User: How does a nanobody grip a site where positive charges and exposed backbone lie among nonpolar side chains? The target is a YCII-related domain-containing protein, possibly one domain of it.

Target: MRKLKLIWDFRGPEALKIAEHHERHLKEYIQIEKLALDITGYEPLTESHAIAFMVVTEDKMIAIRDVLKPHRGQVYTK

Starting nanobody: QLQLVETGGGLVKPGGSLRLSCVVSGFTFDAITMAWVRQAPGKELEWVSSIFYYGGLAYYEDSVKGRFTISTDNAKNTLYLQMSSLKPEDTAVYYCARDGDDGSPDGYAHWGQGTQVTVSS

Predicted complex (target, then binder):
């Protein structure tokens, strides 16, 4: 079953700090919902743009997307 | 091969409307985002709007909220941008773009050729 990377974009001078906070929320969500995958992260893209992300299985994507409202999604190949 | 082809641009007066289309070919259905990105003369690329390909969740840059609507027609493999209440500031080349895989985490991996929108009296 394919894996999908759900991404949240944060912009502004506090972007990286906000992304780190969001990743902690994603980890909590994984534990509360007992999801099969525990793959999250956050990273800067520029000084004023950072992301947080969470990997989900394809069968869970729509339900998680509609609750957590990520900004974008990619196919996760790793 | 994945291809994205934009159409529907043109010259329009302020307050007018246009619908841009992006026909996608070589695409397998994935749970990914597609976007419209624009570039005004002498300016950097500016994200305009994005949507998950199967619809439902869409996002807009603040300056276009309430004026632009992004949508998809999955039967036609087509992404749309309905633009209304157009302003001279909306003058740009509009690109259709598709998000990549985790090998391209910081940008859109596939782009169309662009379609020119000119808003002028």

Advisor: It has to cover nonpolar surface while giving polar groups partners to replace the water they lose. All structures and outcomes here are computed, and none is measured. Numbering runs sequentially along each chain, without an antibody scheme. Edited residues are always the binder's, and the residues they touch are the target's.

User: What comes of phenylalanine 52 to tryptophan with tyrosine 54 to isoleucine, in CDR2? Phe52 lies against Arg65 and Pro70 through Gly73; Tyr54 has no steady contact.

Advisor: This variant ranks higher and becomes the running best. Trp52 adds Leu6, Met61 and a hydrogen bond to Pro70's backbone, while Ile54's backbone bonds to Arg65. Either edit could be responsible.

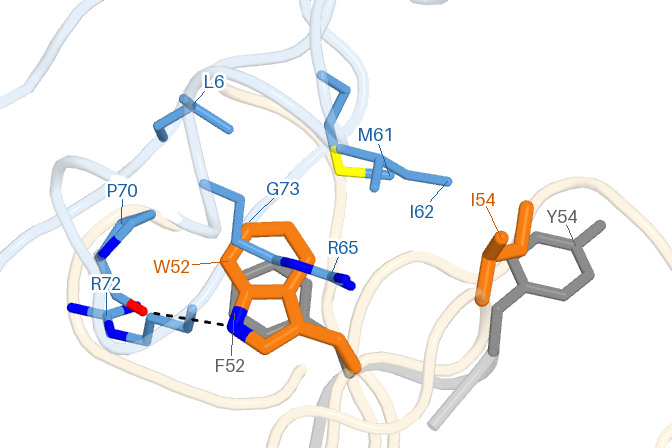
Phenylalanine 52 to tryptophan and tyrosine 54 to isoleucine, old side chains gray and new orange, with target residues including Met61 and Arg65 in blue. Here and below, any dashes link polar atoms that lie close in one sampled model; some don't hold up in repeat predictions, and the text doesn't count them.

User: And alanine 31 to isoleucine, in CDR1? Ala31 has no consistent partner in the running best.

Advisor: It is predicted to strengthen binding and is carried forward. Ile31 also lacks a partner, but binder Phe29 gains contact with Arg2, and binder Asp30 salt-bridges Arg2 and touches Val75. The benefit may come indirectly, through loop shape.

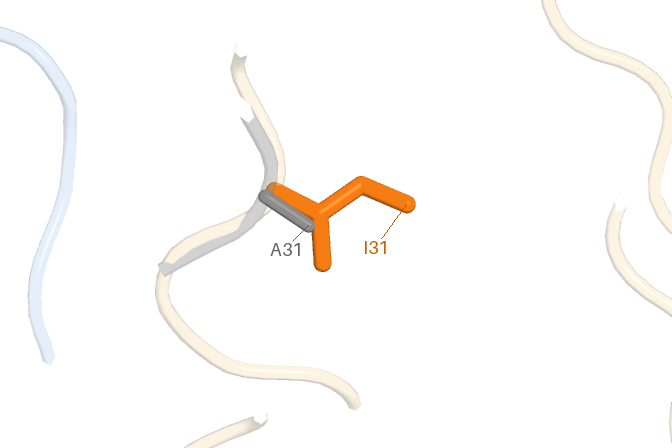
Alanine 31 to isoleucine, with no target residue near enough to draw.

User: Next door, Ile32 touches Leu4, Gly73, Gln74 and Val75. What about isoleucine 32 to valine?

Advisor: It ranks lower. Val32 keeps only Gln74, probably being too short to span the patch.

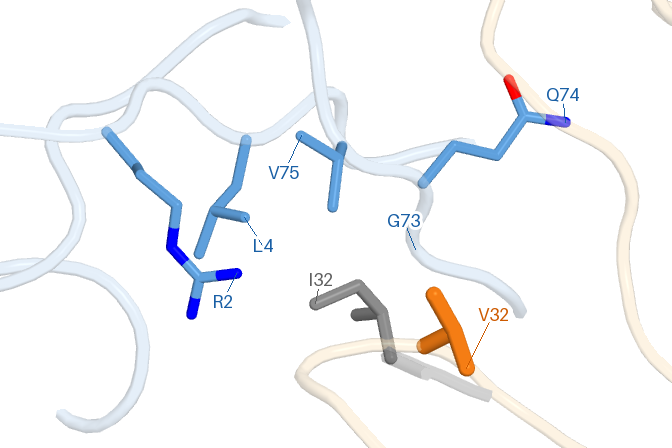
Isoleucine 32 to valine, beside target Leu4, Gln74 and Val75.

User: And isoleucine 32 to phenylalanine, against that same patch?

Advisor: That is predicted to weaken binding. Phe32 touches only Val75, suggesting that a rigid ring fits poorly.

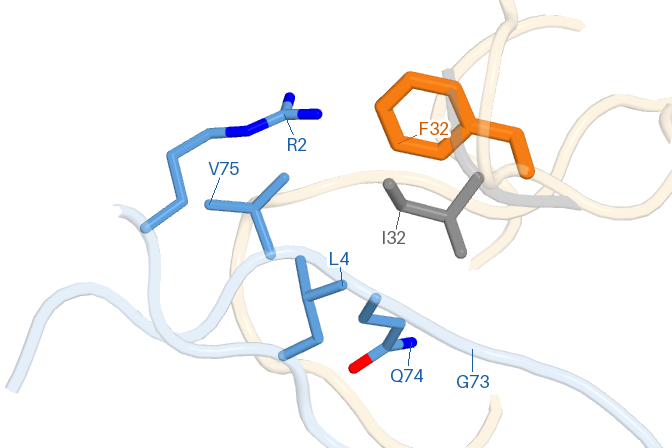
Isoleucine 32 to phenylalanine, near target Leu4 and Val75.

User: In CDR3, what of aspartate 102 to tyrosine with proline 105 to tyrosine? Asp102 touches Tyr76 and hydrogen-bonds to Val75, Thr77 and Lys78; Pro105 meets Leu45 and Arg72.

Advisor: The pair ranks about level and is not kept. Tyr102 only grazes Gln74, and Tyr105 has no steady partner. The contacts do not explain why those losses cost so little.

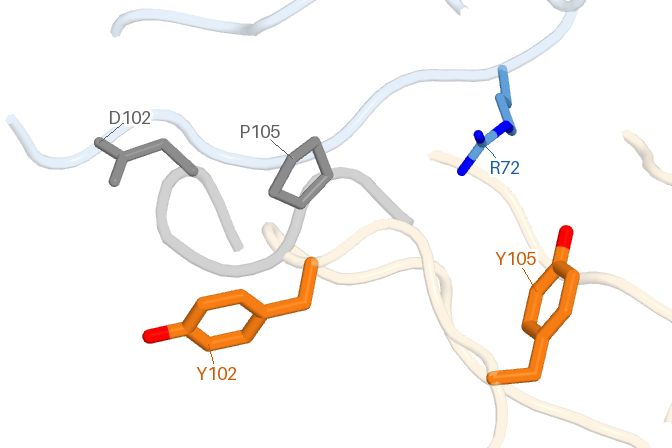
Aspartate 102 and proline 105 each to tyrosine, near target Arg72, with the old binder laid onto the new pose.

User: How about tyrosine 59 to proline with glycine 100 to alanine? CDR2's Tyr59 rests on Pro70 and His71 and hydrogen-bonds to the Lys69 and Pro70 backbone; Gly100's backbone bonds to Gln74.

Advisor: This variant is far inferior by the score, and no reliable binding arrangement emerges. Proline may disrupt its strand, or alanine may crowd CDR3; their effects cannot be separated.

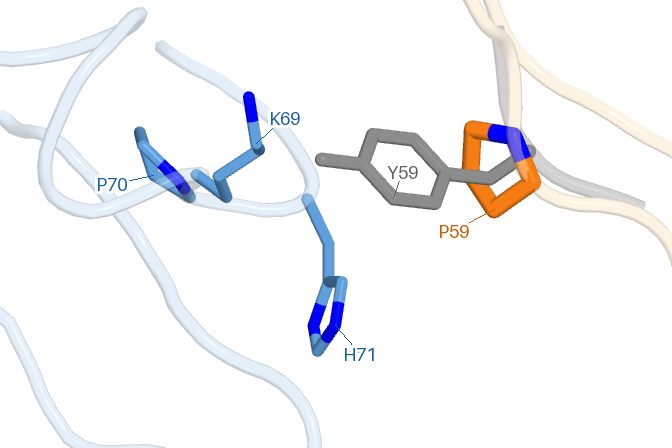
Tyrosine 59 to proline, laid onto the earlier pose beside target Lys69, Pro70 and His71.

User: And phenylalanine 29 to serine with aspartate 101 to isoleucine? CDR1's Phe29 lies against Arg2 and bonds to it through backbone; CDR3's Asp101 brushes Gln74 and Val75.

Advisor: Together they are predicted to be harmless, and the running best stays. Ser29 retains the backbone bond, while Ile101 has no lasting contact. The ring at 29 may be dispensable.

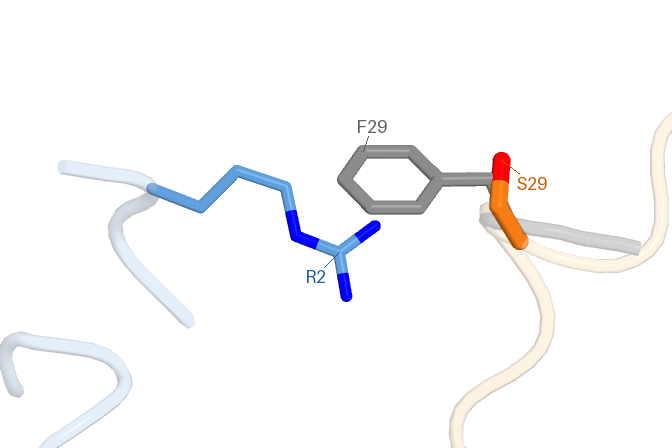
Phenylalanine 29 to serine, beside target Arg2.

User: Trp52 covers Leu6, Met61, Arg65 and Pro70 through Gly73. What does tryptophan 52 to arginine do?

Advisor: It is predicted to weaken binding greatly, and the binder cannot be placed with confidence. A positive charge is probably unwelcome between target Arg65 and Arg72.

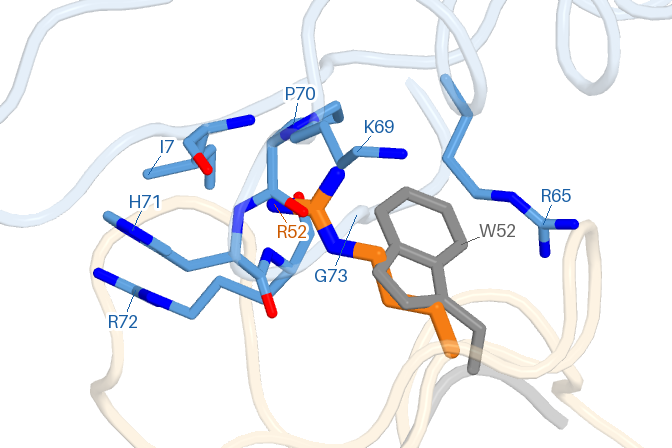
Tryptophan 52 to arginine, laid onto the earlier pose near target Arg65 and Arg72.

User: And tryptophan 52 to phenylalanine, in the same pocket?

Advisor: The reversion ranks about the same, so Trp52 stays. Phe52 lacks the Leu6 and Gly73 contacts and the hydrogen bond, yet its ring apparently suffices. This hints that the edit at 54 contributes to the earlier gain.

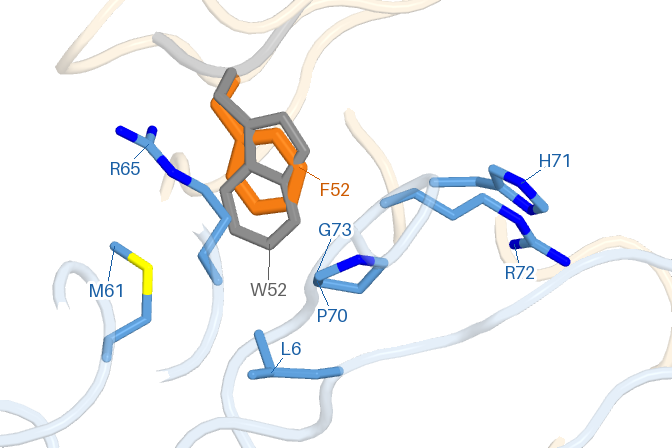
Tryptophan 52 to phenylalanine, among target Met61, Arg65 and Pro70.

User: What about isoleucine 32 to leucine, where Ile32 meets Leu4 and Gly73 through Val75?

Advisor: It is predicted to be harmless, but is not adopted. Leu32 holds all but Val75, so a similarly sized aliphatic chain seems to fit. Binder Phe29 loses Arg2 and binder Asp30 loses Val75, with no evident net cost.

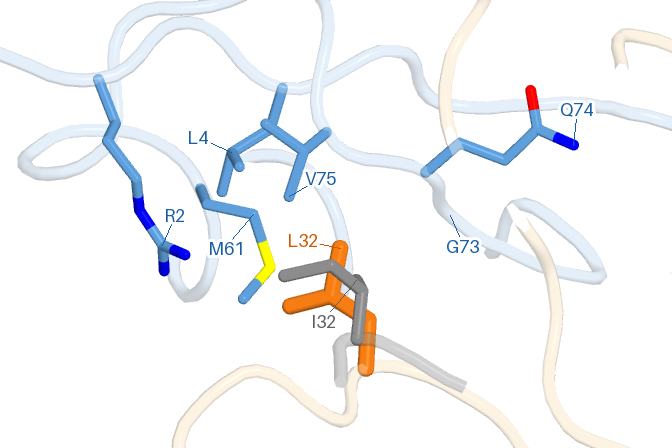
Isoleucine 32 to leucine, beside target Leu4, Gly73 and Gln74.

User: And isoleucine 32 to proline, on that patch?

Advisor: It ranks far lower. Pro32 touches the same residues as leucine, so contacts do not explain the gap. Proline restricts the backbone and lacks an amide hydrogen, which may strain CDR1.

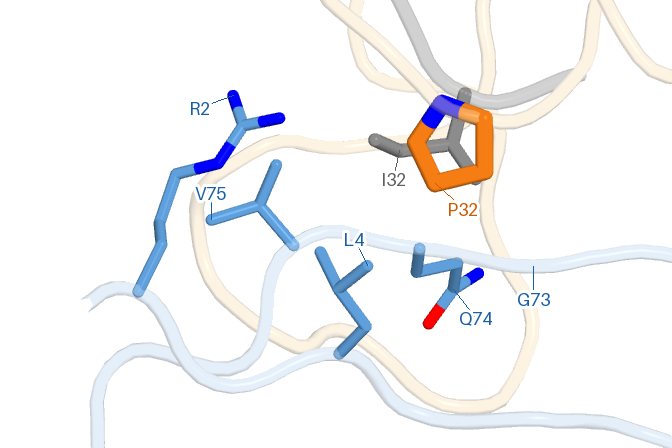
Isoleucine 32 to proline, near target Leu4, Gly73 and Gln74.

User: What of leucine 57 to isoleucine with tyrosine 59 to valine? In CDR2, Leu57 touches Arg65, and Tyr59 engages Lys69 through His71.

Advisor: The variant is level by the score, leaving the running best in place. Ile57 keeps Arg65, while Val59 touches only His71. Tyrosine's hydrogen bonds therefore look optional, and their loss is unlikely to explain the Pro59 variant alone.

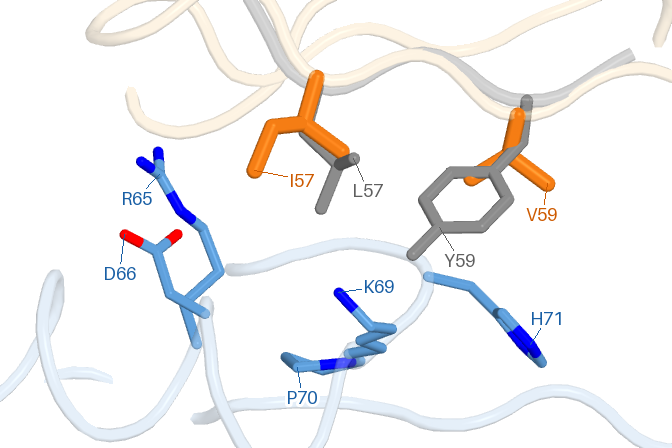
Leucine 57 to isoleucine and tyrosine 59 to valine, near target Arg65 and His71.

User: CDR1's Thr33 leans on Arg72 and hydrogen-bonds to Gly73's backbone. How does threonine 33 to asparagine fare?

Advisor: It is predicted to be harmful. Asn33 keeps both interactions, though binder Phe29 and Asp30 lose some packing. Threonine's branched shape may support the loop better.

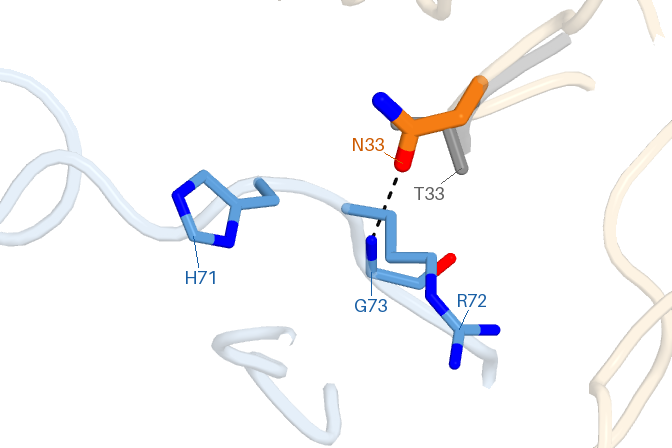
Threonine 33 to asparagine, beside target Arg72 and Gly73.

User: And tryptophan 52 to methionine, replacing the ring that touches Met61, Arg65 and Arg72?

Advisor: This one is far inferior by the score, with no trustworthy placement of the binder. Nonpolar character alone seems insufficient; a flat ring may suit the arginines and backbone better than a flexible chain.

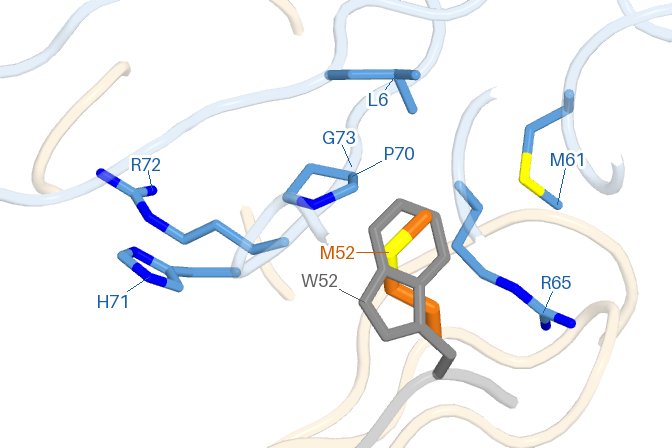
Tryptophan 52 to methionine, with target Met61, Arg65 and Arg72.

User: CDR3's Asp106 rests against Leu45. What about aspartate 106 to glycine?

Advisor: The rank hardly moves, and the edit is not kept. Gly106 only skims Leu45 and Arg72, suggesting that the aspartate adds little.

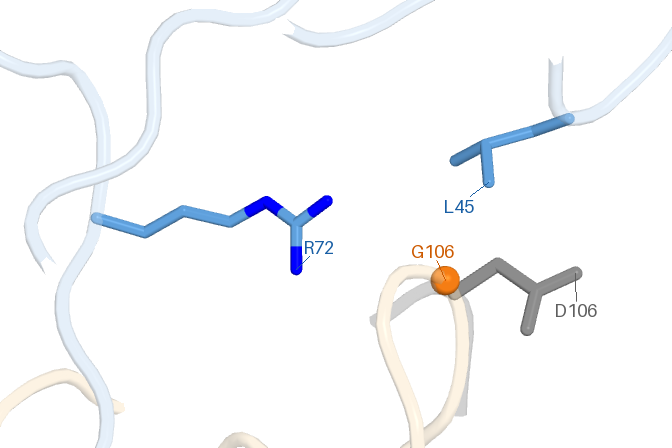
Aspartate 106 to glycine, near target Leu45 and Arg72.

User: And nearby serine 104 to aspartate? Ser104's backbone hydrogen-bonds to Gln74.

Advisor: It is predicted to be harmless, and Ser104 stays. Asp104 makes the same bond, which presumably depends little on the side chain.

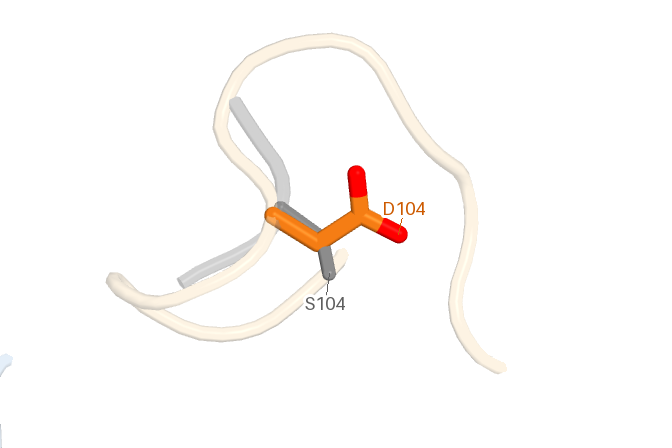
Serine 104 to aspartate, with no target residue within drawing range.

User: What about tryptophan 52 to tyrosine, where Trp52 spans Leu6, Met61, Arg65 and Pro70 through Gly73?

Advisor: It ranks lower. Tyr52 still hydrogen-bonds to Pro70 but lies against only Met61, Arg65 and Arg72. Since phenylalanine is tolerated, the hydroxyl probably shifts the ring or is costly to bury.

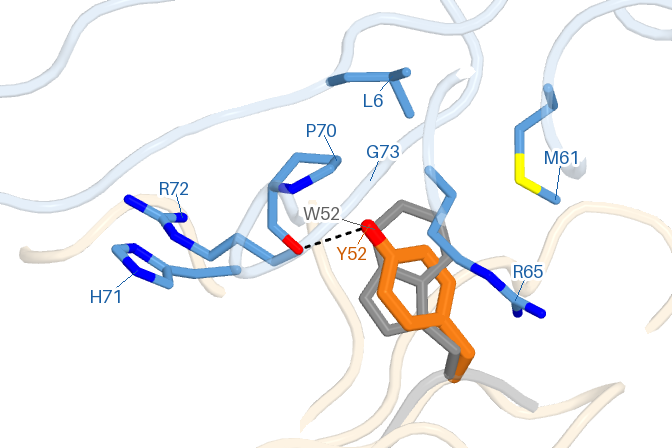
Tryptophan 52 to tyrosine, among target Met61, Arg65 and Pro70.

User: And isoleucine 32 to tyrosine, at its contact with Leu4 and Gly73 through Val75?

Advisor: The edit is predicted to weaken binding. Tyr32 keeps only Val75, as phenylalanine does, again suggesting a poor fit for aromatic rings. A new salt bridge from binder Asp102 to Lys5 evidently does not compensate.

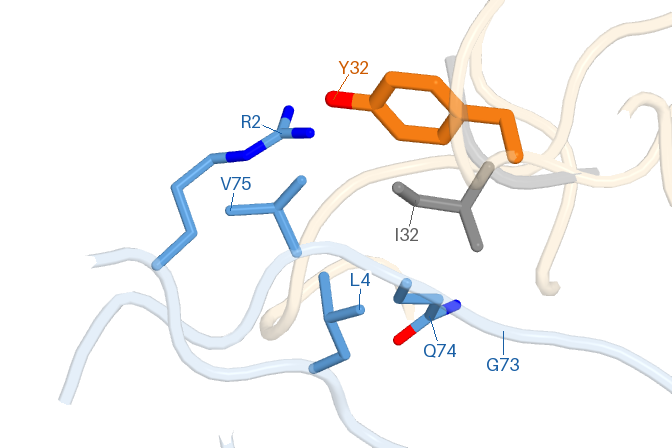
Isoleucine 32 to tyrosine, near target Leu4 and Val75.

User: What does phenylalanine 29 to aspartate do? Phe29 has both packing and a backbone bond with Arg2.

Advisor: It is superior by the score and becomes the running best. Asp29 keeps only the backbone bond. Its negative charge may complement Arg2 in a way serine cannot, although it forms no salt bridge.

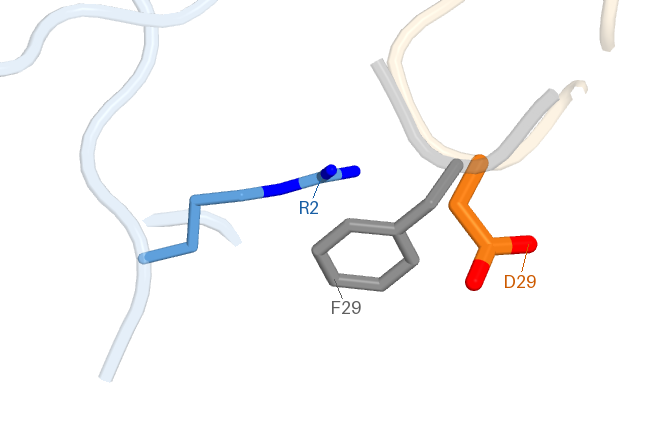
Phenylalanine 29 to aspartate, beside target Arg2.

User: Which design is best overall?

Advisor: The overall best is: QLQLVETGGGLVKPGGSLRLSCVVSGFTDDIITMAWVRQAPGKELEWVSSIWYIGGLAYYEDSVKGRFTISTDNAKNTLYLQMSSLKPEDTAVYYCARDGDDGSPDGYAHWGQGTQVTVSS

It carries phenylalanine 29 to aspartate, alanine 31 to isoleucine, phenylalanine 52 to tryptophan and tyrosine 54 to isoleucine. It ranks far higher than the start, with moderate confidence in its predicted interface.

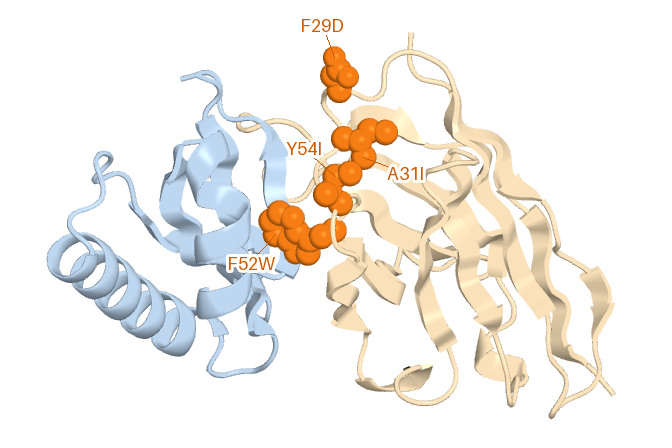
The final complex, target pale blue and binder pale orange, with side chains that differ from the start as orange spheres.

User: What does this target want from a binder?

Advisor: The predictions favor an interface built on binder positions 52, 32 and 33. That means tryptophan or phenylalanine at 52, between target Arg65 and Arg72; isoleucine or leucine at 32, against target Leu4; and threonine over asparagine at 33. They also favor aspartate at 29, near target Arg2, isoleucine at 31, and possibly isoleucine at 54. Binder Asp30 and Asp99 form salt bridges with target Arg2 and Arg72, but no variant tests them. Positions 57 and 59 and much of CDR3 tolerate some change.

The predictions argue against arginine, methionine or tyrosine at 52, against proline, valine, phenylalanine or tyrosine at 32, and against combining proline at 59 with alanine at 100.